# A nanobody against an HTH araC/xylS-type protein, one change at a time

The target is an HTH araC/xylS-type domain-containing protein from *Marinithermofilum abyssi*; the sequence shown may be a single domain of it.

Target: MFKKTTGVSPKRYLNQIRIEQAKRLLLKGDKNNTEICLMVGFNDPSHYYSVFRNMTGFSPLAFKHRHS

Starting nanobody, numbered straight along the chain: QVQLQESGGGLVQAGGSLRLSCAASAAVSSFDLTGWYRQAPGKERAAAAAAFSSGSTVAADSVKGRFTISRDNAKNTVYLQMNSLKPEDTAVYYCAAFKEGDDLQSYWGQGTQVTVSS

Modelled complex:
């Protein structure tokens, strides 16, 4: 149902929202990535790093470094 | 190379308890996150419970109130106390540890089978 309306699967859309939230938390600078991972709804840091890199082109820490 | 070794798995009746242990070859305090993951037949591996270096813990909704993660830093060991076990808790349980970096450092144990009979 959701995919038919937006052209993306519900899981992919949720991951997009989670990564946008993770970016904001990273640039705020007061939490590390294992904590951010769980705060935005991932439960596996390896999956979080993979999705983050796939969507942004950088690891979470490289992204923070380049945008701080 | 960090090694993680699980023990304590086995067969238990529904309503019973088990305690899993994970011995680490490096200081448990050196990881940003340590935890227990599980994989049931035909399902993806998912976190059951985890502990941050701060001492804070999290657990999956399906196990809240029943599973408790704890650490003994002197023994470099992470425990999972599993109470009120249900058949749906049947899975291979993996100890995992993670350290933040540009590339995530991740370490996994070999897994221990937990089987809960009705």
């Amino acid at each position: 149902m959701f995919k038919k309306t937006t052209g993306v699967s519900p899981k992919r859309y949720l991951n997009q929202i989670r990564i946008e939230q993770a970016k904001r938390l990273l640039l705020k600078g007061d939490k590390n990535n294992t904590e951010i991972c769980l705060m935005v709804g991932f439960n596996d840091p390896s999956h979080y790093y993979s999705v983050f890199r796939n969507m942004t082109g950088f690891s979470p820490l490289a992204f923070k470094h380049r945008h701080s | 190379q960090v090694q993680l070794q699980e023990s304590g798995g086995g067969l238990v009746q529904a309503g019973g308890s088990l305690r899993l242990s994970c011995a680490a070859s490096a200081a448990v305090s050196s990881f940003d996150l340590t935890g227990w993951y599980r994989q049931a037949p035909g399902k993806e591996r998912a976190a059951a419970a985890a502990a941050f270096s701060s001492g804070s813990t999290v657990a999956a909704d399906s196990v809240k109130g029943r599973f408790t993660i704890s650490r003994d830093n002197a023994k470099n060991t992470v425990y999972l106390q599993m109470n009120s076990l249900k058949p749906e808790d049947t899975a291979v349980y993996y100890c995992a540890a993670f350290k933040e970096g540009d590339d995530l450092q991740s370490y996994w144990g070999q897994g221990t089978q937990v089987t809960v009979s009705s």

All structures and binding effects here are model predictions, not measurements, and experiments might tell a different story.

## 1. Glu100→Val

The first template was the starting nanobody itself. Glu100 sits in CDR3, the third binding loop. The model had not settled on how this nanobody meets the target, so no contact could be assigned to Glu100. The change swapped an acidic side chain for a smaller, greasy one.

What happened to predicted binding with Glu100→Val was that it went down, and the template stayed as it was. Val100 had no dependable contacts either. A likely reason is the loss of a charged group that could have bonded with polar target residues.

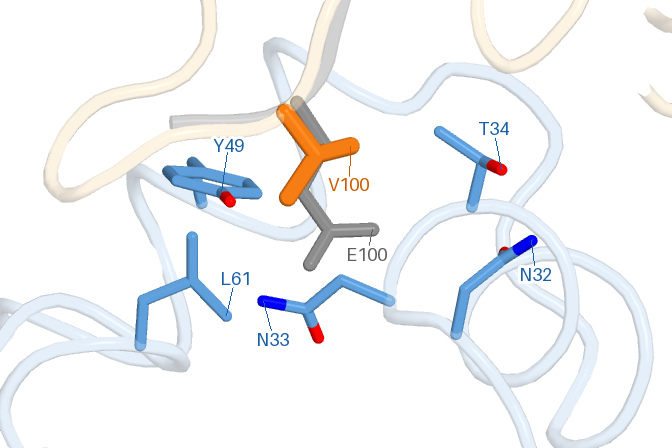
Glu100→Val in close-up, with the old side chain gray, the new one orange and target residues Asn32, Asn33, Thr34, Tyr49 and Leu61 blue. In every panel, a dashed line is a polar contact in that particular model; the text follows the consensus of the predictions, so the two can differ.

## 2. Asp102→Met and Leu104→Trp

Both positions are in CDR3, and neither had a contact that could be trusted in the template. One change replaced an acid with a long, greasy side chain; the other replaced leucine with the much larger tryptophan.

The binder bearing both changes was predicted to engage the target less tightly than the template did, so neither was kept. The new side chains had no reliable placement. Lost charge at 102 or added bulk at 104 may have hurt, but the pair cannot be separated.

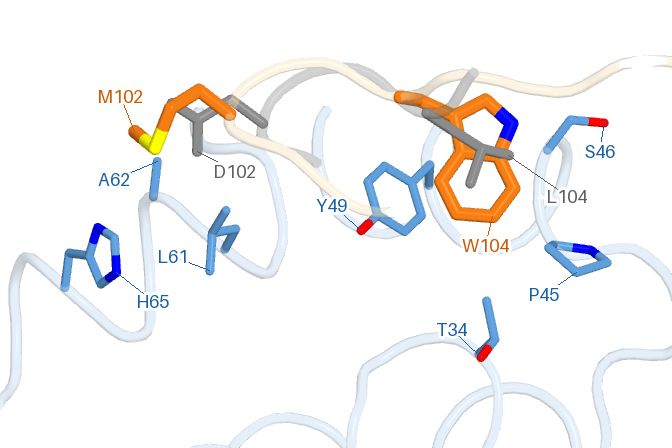
Asp102→Met and Leu104→Trp, with target residues including Thr34, Pro45, Ser46, Tyr49 and Leu61.

## 3. Glu100→Asp and Leu104→Phe

This CDR3 pair was gentler. Aspartate keeps the negative charge of Glu100 on a shorter side chain, while phenylalanine keeps Leu104 greasy but makes it larger and aromatic. The old residues still had no clear partners on the target.

In this variant, the modelled bond with the target was weaker than in the template, which carried on unchanged. With no settled contacts before or after, the model gives no firm reason, and either change could be responsible.

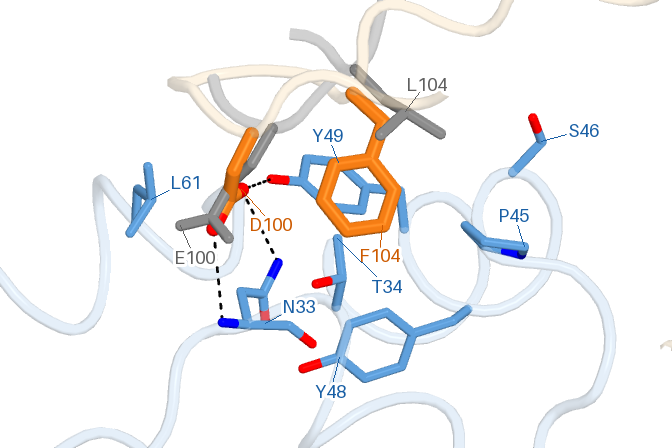
Glu100→Asp and Leu104→Phe, with target residues including Asn33, Thr34, Pro45, Ser46 and Tyr49.

## 4. Gly101→Trp

Gly101, in the middle of CDR3, has no side chain. Its place against the target was uncertain in the template. Tryptophan put the largest natural side chain there.

The binder bearing Gly101→Trp was predicted to stick to the target worse than the template, and glycine stayed. Trp101 found no dependable contact. Since this was a single change, the loss belongs to it, and sheer bulk in a spot that had none is the likely cause.

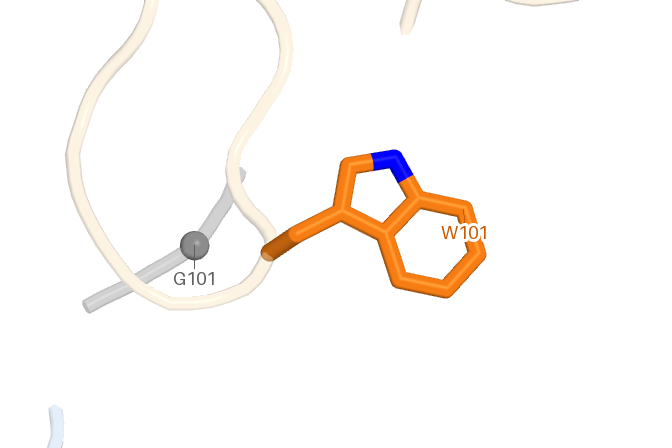
Gly101→Trp, with the old binder laid onto the new pose and no target residue close enough to be drawn.

## 5. Leu33→Arg and Gly101→Leu

Leu33 is in CDR1, the first binding loop, and was paired here with Gly101 in CDR3. Neither had an assigned contact. Arginine brought length and positive charge to 33, and leucine brought a greasy side chain to 101.

What happened to predicted binding with the two together was that it went down, so both were dropped. No trustworthy contacts appeared. Gly101 had now fared poorly with two different large side chains, though here arginine may share the blame.

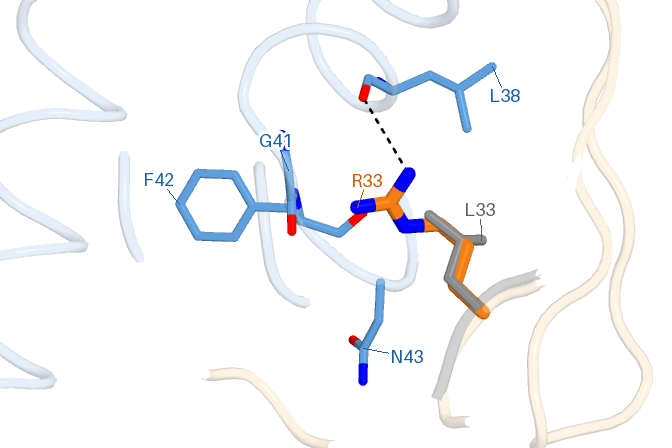
Leu33→Arg, with the old binder laid onto the new pose, near target residues Leu38, Gly41, Phe42 and Asn43.

## 6. Glu100→Asp and Asp103→Ser

Glu100→Asp returned, this time beside Asp103→Ser, also in CDR3. The serine is small and polar but uncharged. The template still offered no firm contacts for either old residue.

The binder bearing this pair was predicted to engage the target less tightly than the template did, and neither change was carried forward. The new residues had no settled partners. Losing the acid at 103 is one possible reason, but the contacts cannot confirm it.

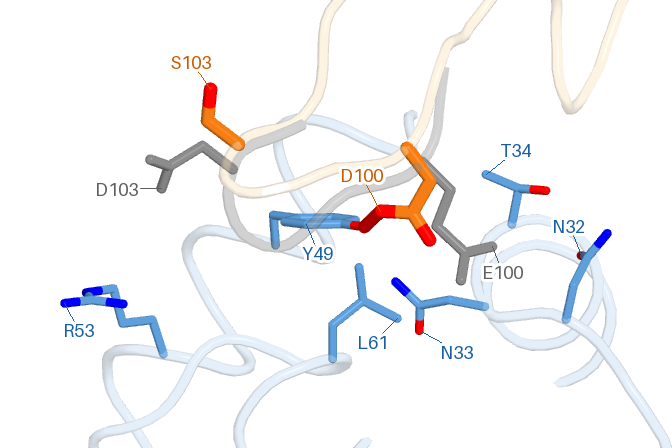
Glu100→Asp and Asp103→Ser, with target residues including Asn33, Thr34, Tyr49, Arg53 and Leu61.

## 7. Phe52→Trp

Phe52 belongs to CDR2, the second binding loop, and its contacts were unresolved. Tryptophan is larger but keeps the greasy, aromatic character.

In the Phe52→Trp variant, the modelled bond with the target was about as strong as in the template, so phenylalanine was retained. Trp52 had no reliable contacts either. The similar chemistry of the two side chains may explain the small effect.

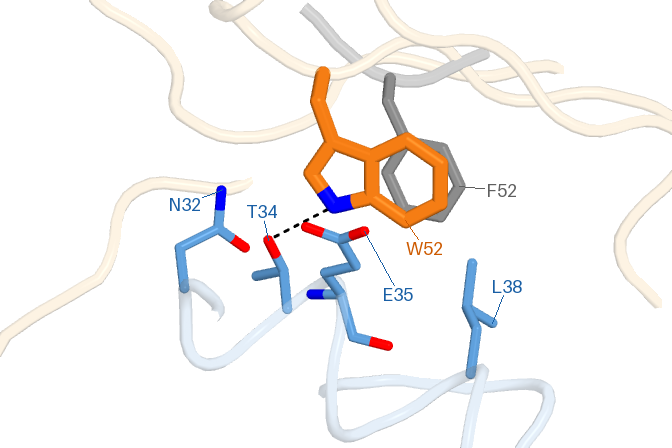
Phe52→Trp, with target residues Asn32, Thr34, Glu35 and Leu38.

## 8. Asp32→Asn

Asp32, in CDR1, had no assigned partner. Asparagine is nearly the same size and still polar, but it lacks the negative charge.

The binder bearing Asp32→Asn was predicted to stick to the target about as well as the template, which therefore stayed in place. Asn32 did rest against the target's Thr34 in the model, without a visible benefit. The charge at this position seems to matter little.

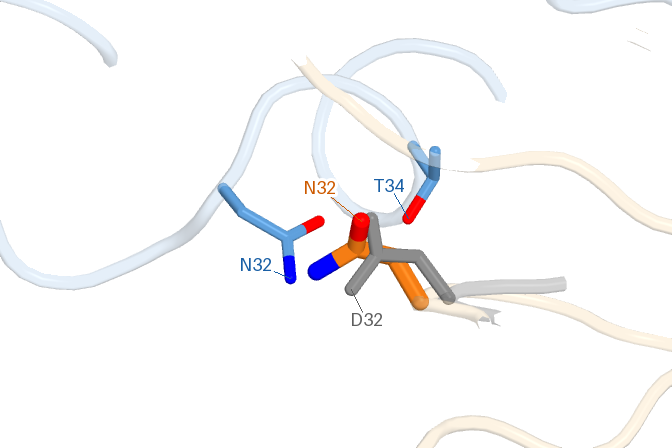
Asp32→Asn, with target residues Asn32 and Thr34.

## 9. Glu100→Tyr and Gly101→Val

These neighbors sit in CDR3, and both still lacked clear contacts. Tyrosine replaced the acid with a large aromatic group, and valine gave position 101 a branched, greasy side chain.

What happened to predicted binding with this pair was that it went down, and the template kept Glu100 and Gly101. No contact could be assigned to the new residues. Lost charge at 100 and added bulk at 101 are both plausible reasons.

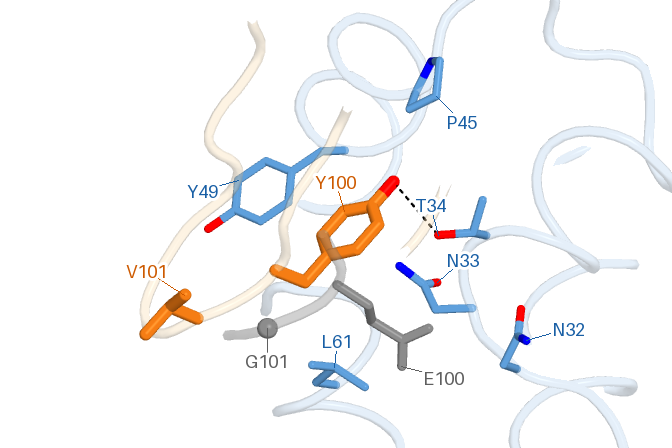
Glu100→Tyr and Gly101→Val, with target residues including Asn33, Thr34, Pro45, Tyr49 and Leu61.

## 10. Val58→Tyr and Glu100→Asp

Val58 is in CDR2 and Glu100 in CDR3; neither had a dependable contact in the template. Tyrosine made position 58 larger and aromatic, while aspartate shortened the acid at 100.

The binder bearing both changes was predicted to engage the target far more tightly than the template did, and it became the new template. The model now showed Tyr58 packed against the target's Leu38. Asp100 hydrogen-bonded to Asn33 and Tyr49 and lay against Asn33, Thr34 and Leu61. Tyrosine's larger surface probably suits greasy Leu38, but the gain belongs to the pair.

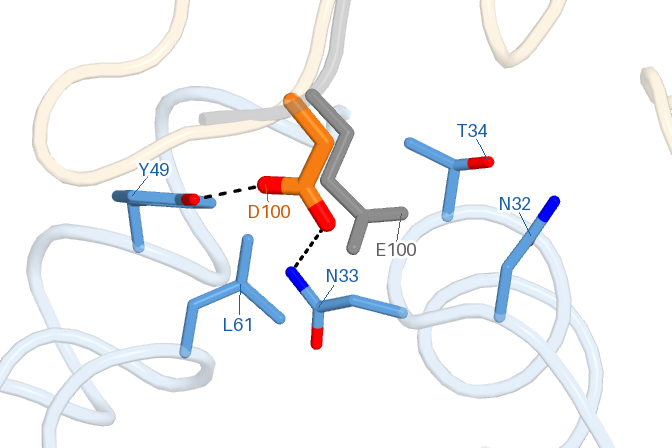
Glu100→Asp, with target residues Asn32, Asn33, Thr34, Tyr49 and Leu61.

## 11. Leu33→Tyr and Gly101→Ser

In the new template, Leu33 lay against the target's Thr34, and the backbone of Gly101 hydrogen-bonded to Tyr49. The changes put a large aromatic side chain at 33 and a small polar one at 101.

In this variant, the modelled bond with the target was weaker than in the template, so both changes were set aside. Tyr33 still touched Thr34, and the backbone of Ser101 still bonded to Tyr49. These contacts do not explain the loss.

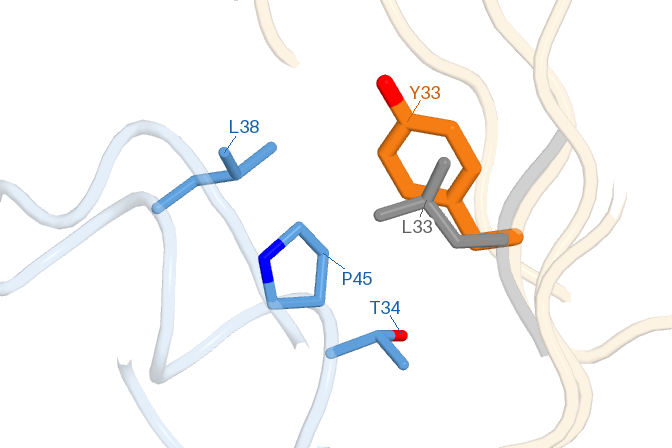
Leu33→Tyr, with target residues Thr34, Leu38 and Pro45.

## 12. Leu33→Gln

Leu33 was again the starting point, packed against Thr34. Glutamine is polar and uncharged.

The binder bearing Leu33→Gln was predicted to stick to the target better than the template, and Gln33 was carried forward. Its side chain hydrogen-bonded to the backbone of Thr34, something leucine's side chain cannot do, which probably helped. Elsewhere, the backbone of the binder's Asp32 bonded to the target's Asn32, Tyr37 packed against Asp44, and Ser106 hydrogen-bonded to Ser46.

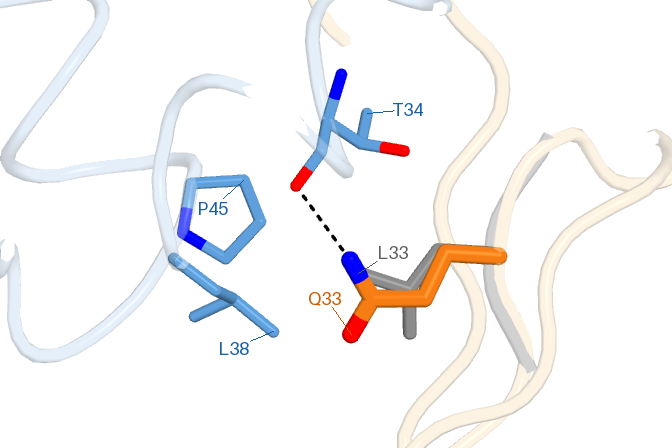
Leu33→Gln, with target residues Thr34, Leu38 and Pro45.

## 13. Tyr58→Leu and Ser106→Thr

In the template, Tyr58 packed against Leu38, and Ser106, in CDR3, hydrogen-bonded to Ser46. Leucine removed the aromatic ring at 58; threonine made 106 slightly larger.

What happened to predicted binding with this pair was that it went down, and neither change was kept. Leu58 still met Leu38, but Thr106 was left with only a marginal touch on Ser46, and Leu104 lost its packing there. The missing hydrogen bond is a likely factor, though Tyr58→Leu may also have contributed.

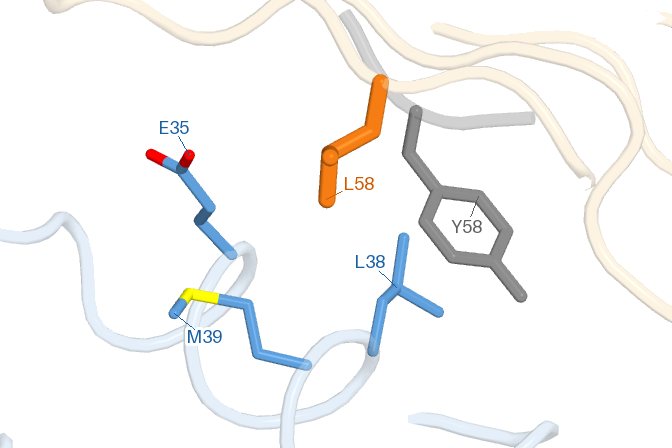
Tyr58→Leu, with target residues Glu35, Leu38 and Met39.

## 14. Phe52→Asn and Phe98→Leu

Phe52 covered Thr34, Glu35 and Leu38 on the target, while Phe98, in CDR3, packed against Pro45. The changes swapped one phenylalanine for a polar residue and the other for a smaller greasy one.

The binder bearing both changes was predicted to engage the target far less tightly than the template did, and both phenylalanines stayed. Asn52 kept only Glu35, whereas Leu98 touched Thr34 and Pro45. Contacts from Tyr37 to Asp44, Glu44 to Asn43 and the Gly101 backbone to Tyr49 also vanished. Asparagine is a poor match for greasy Leu38, but the pair shares the loss.

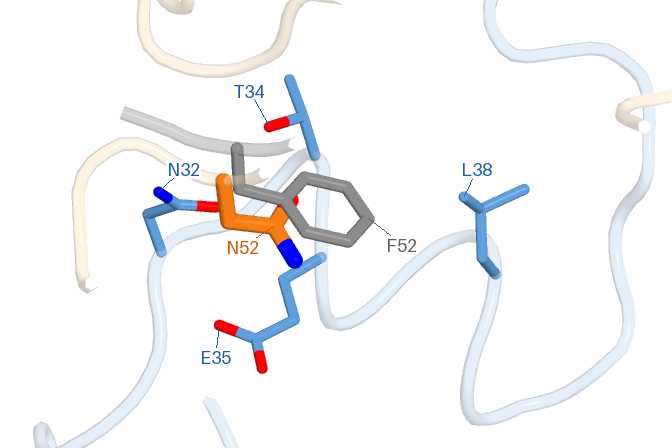
Phe52→Asn, with target residues Asn32, Thr34, Glu35 and Leu38.

## 15. Asp32→Ser and Tyr58→Ile

The backbone of the binder's Asp32 hydrogen-bonded to the target's Asn32, and Tyr58 packed against Leu38. Serine is smaller and uncharged; isoleucine is greasy but not aromatic.

In this variant, the modelled bond with the target was weaker than in the template, which remained unchanged. Ser32 kept the backbone bond, but Ile58 packed against Glu35 instead of Leu38. That poorer pairing of greasy with charged is a plausible reason, though the changes were not tested apart.

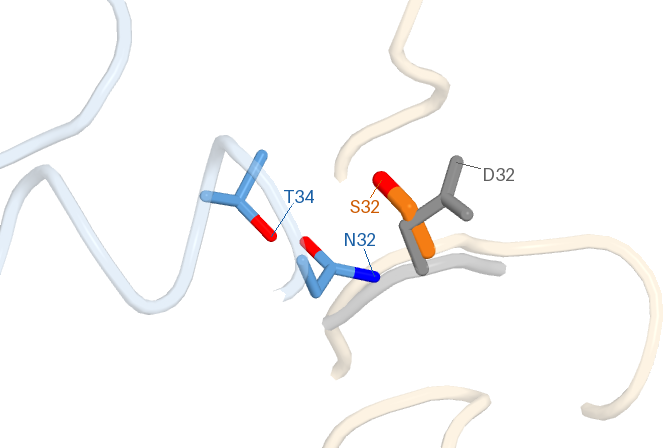
Asp32→Ser, with target residues Asn32 and Thr34.

## 16. Gln33→Thr and Leu104→Val

Gln33 bonded to the backbone of Thr34, and Leu104 packed against Pro45, Ser46 and Tyr49. Both replacements were smaller but broadly similar in polarity.

The binder bearing this pair was predicted to stick to the target worse than the template, so Gln33 and Leu104 stayed. Thr33 hydrogen-bonded to Thr34, though no longer to its backbone, and Val104 touched the same three residues. Tyr37 shifted from Asp44 and Pro45 to Asn43; Ala47 gained a backbone bond to Asn43 while Glu44 lost its own bond there. With gains and losses mixed, the cause is unclear.

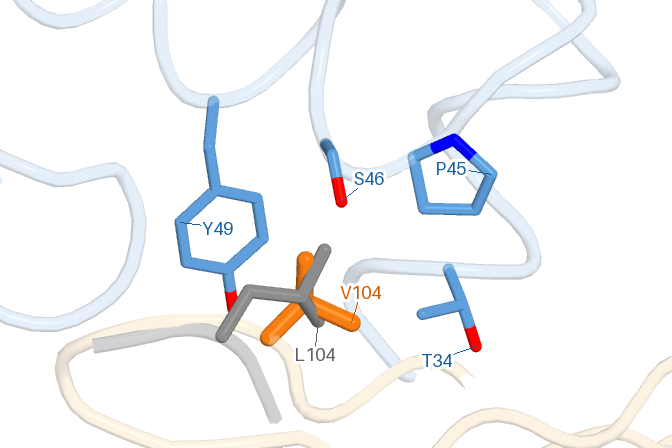
Leu104→Val, with target residues Thr34, Pro45, Ser46 and Tyr49.

## 17. Val28→Ile and Asp100→Glu

Val28, in CDR1, had no steady target contact. Asp100 packed against Asn33 and Leu61 and hydrogen-bonded to Tyr49. Isoleucine is slightly larger than valine, and glutamate restored the longer acid of the starting design.

What happened to predicted binding with the two changes was that it went up, and both were carried forward. Ile28 still lacked a steady contact. Glu100 packed against Asn32 and hydrogen-bonded to both the side chain and backbone of Asn33, while Asp102 gained a bond to Ser59. The longer acid's reach may have helped, but Val28→Ile was not tested alone.

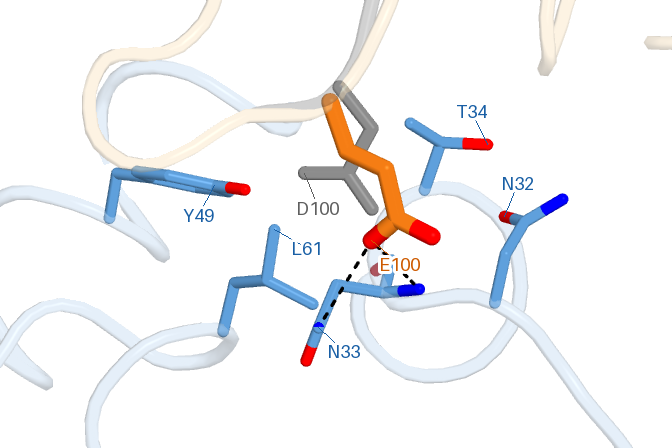
Asp100→Glu, with target residues Asn32, Asn33, Thr34, Tyr49 and Leu61.

## What this target wants from a binder

This last variant was the overall best, predicted to bind far better than the start. It differs from the start by Val28→Ile, Leu33→Gln and Val58→Tyr.

Final nanobody: QVQLQESGGGLVQAGGSLRLSCAASAAISSFDQTGWYRQAPGKERAAAAAAFSSGSTYAADSVKGRFTISRDNAKNTVYLQMNSLKPEDTAVYYCAAFKEGDDLQSYWGQGTQVTVSS

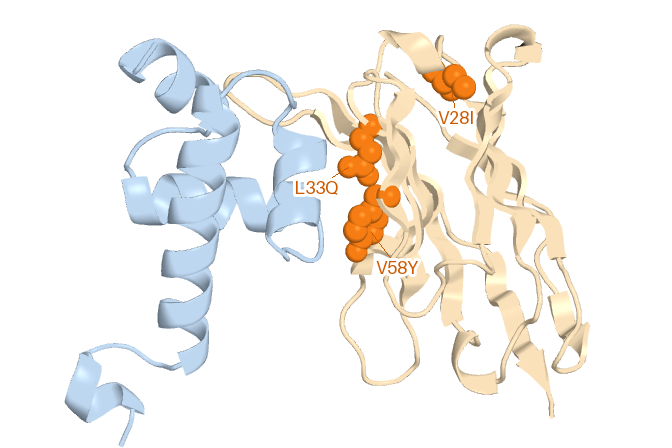
The whole final complex, with the target pale blue, the binder pale orange and the side chains that differ from the start shown as orange spheres.

The predictions favor a greasy center with polar contacts around it. Phe52 and Tyr58 in CDR2 cover the target's Leu38, while Phe98 and Leu104 in CDR3 meet Pro45. Position 52 appears to want a large aromatic: tryptophan was neutral, whereas asparagine was part of a large loss. At 58, tyrosine looks preferable to leucine or isoleucine, although both were tested in pairs. Replacements for Leu104 all fared worse, again always in company.

Position 33 favors glutamine, with its bond to the backbone of Thr34. Acids suit CDR3: Glu100 bonds to Asn33, Asp102 to Ser59, and Asp103 forms a salt bridge with Arg53. Aspartate at 100 had mixed results, always alongside another change, but valine alone was worse. Ser106 adds a hydrogen bond to Ser46.

The clearest thing to avoid is a side chain at Gly101. Tryptophan alone weakened predicted binding, and leucine, valine and serine each appeared in weaker pairs. The predictions also advise against giving up the CDR3 acids or putting a polar residue at Phe52, with less certainty where changes came together.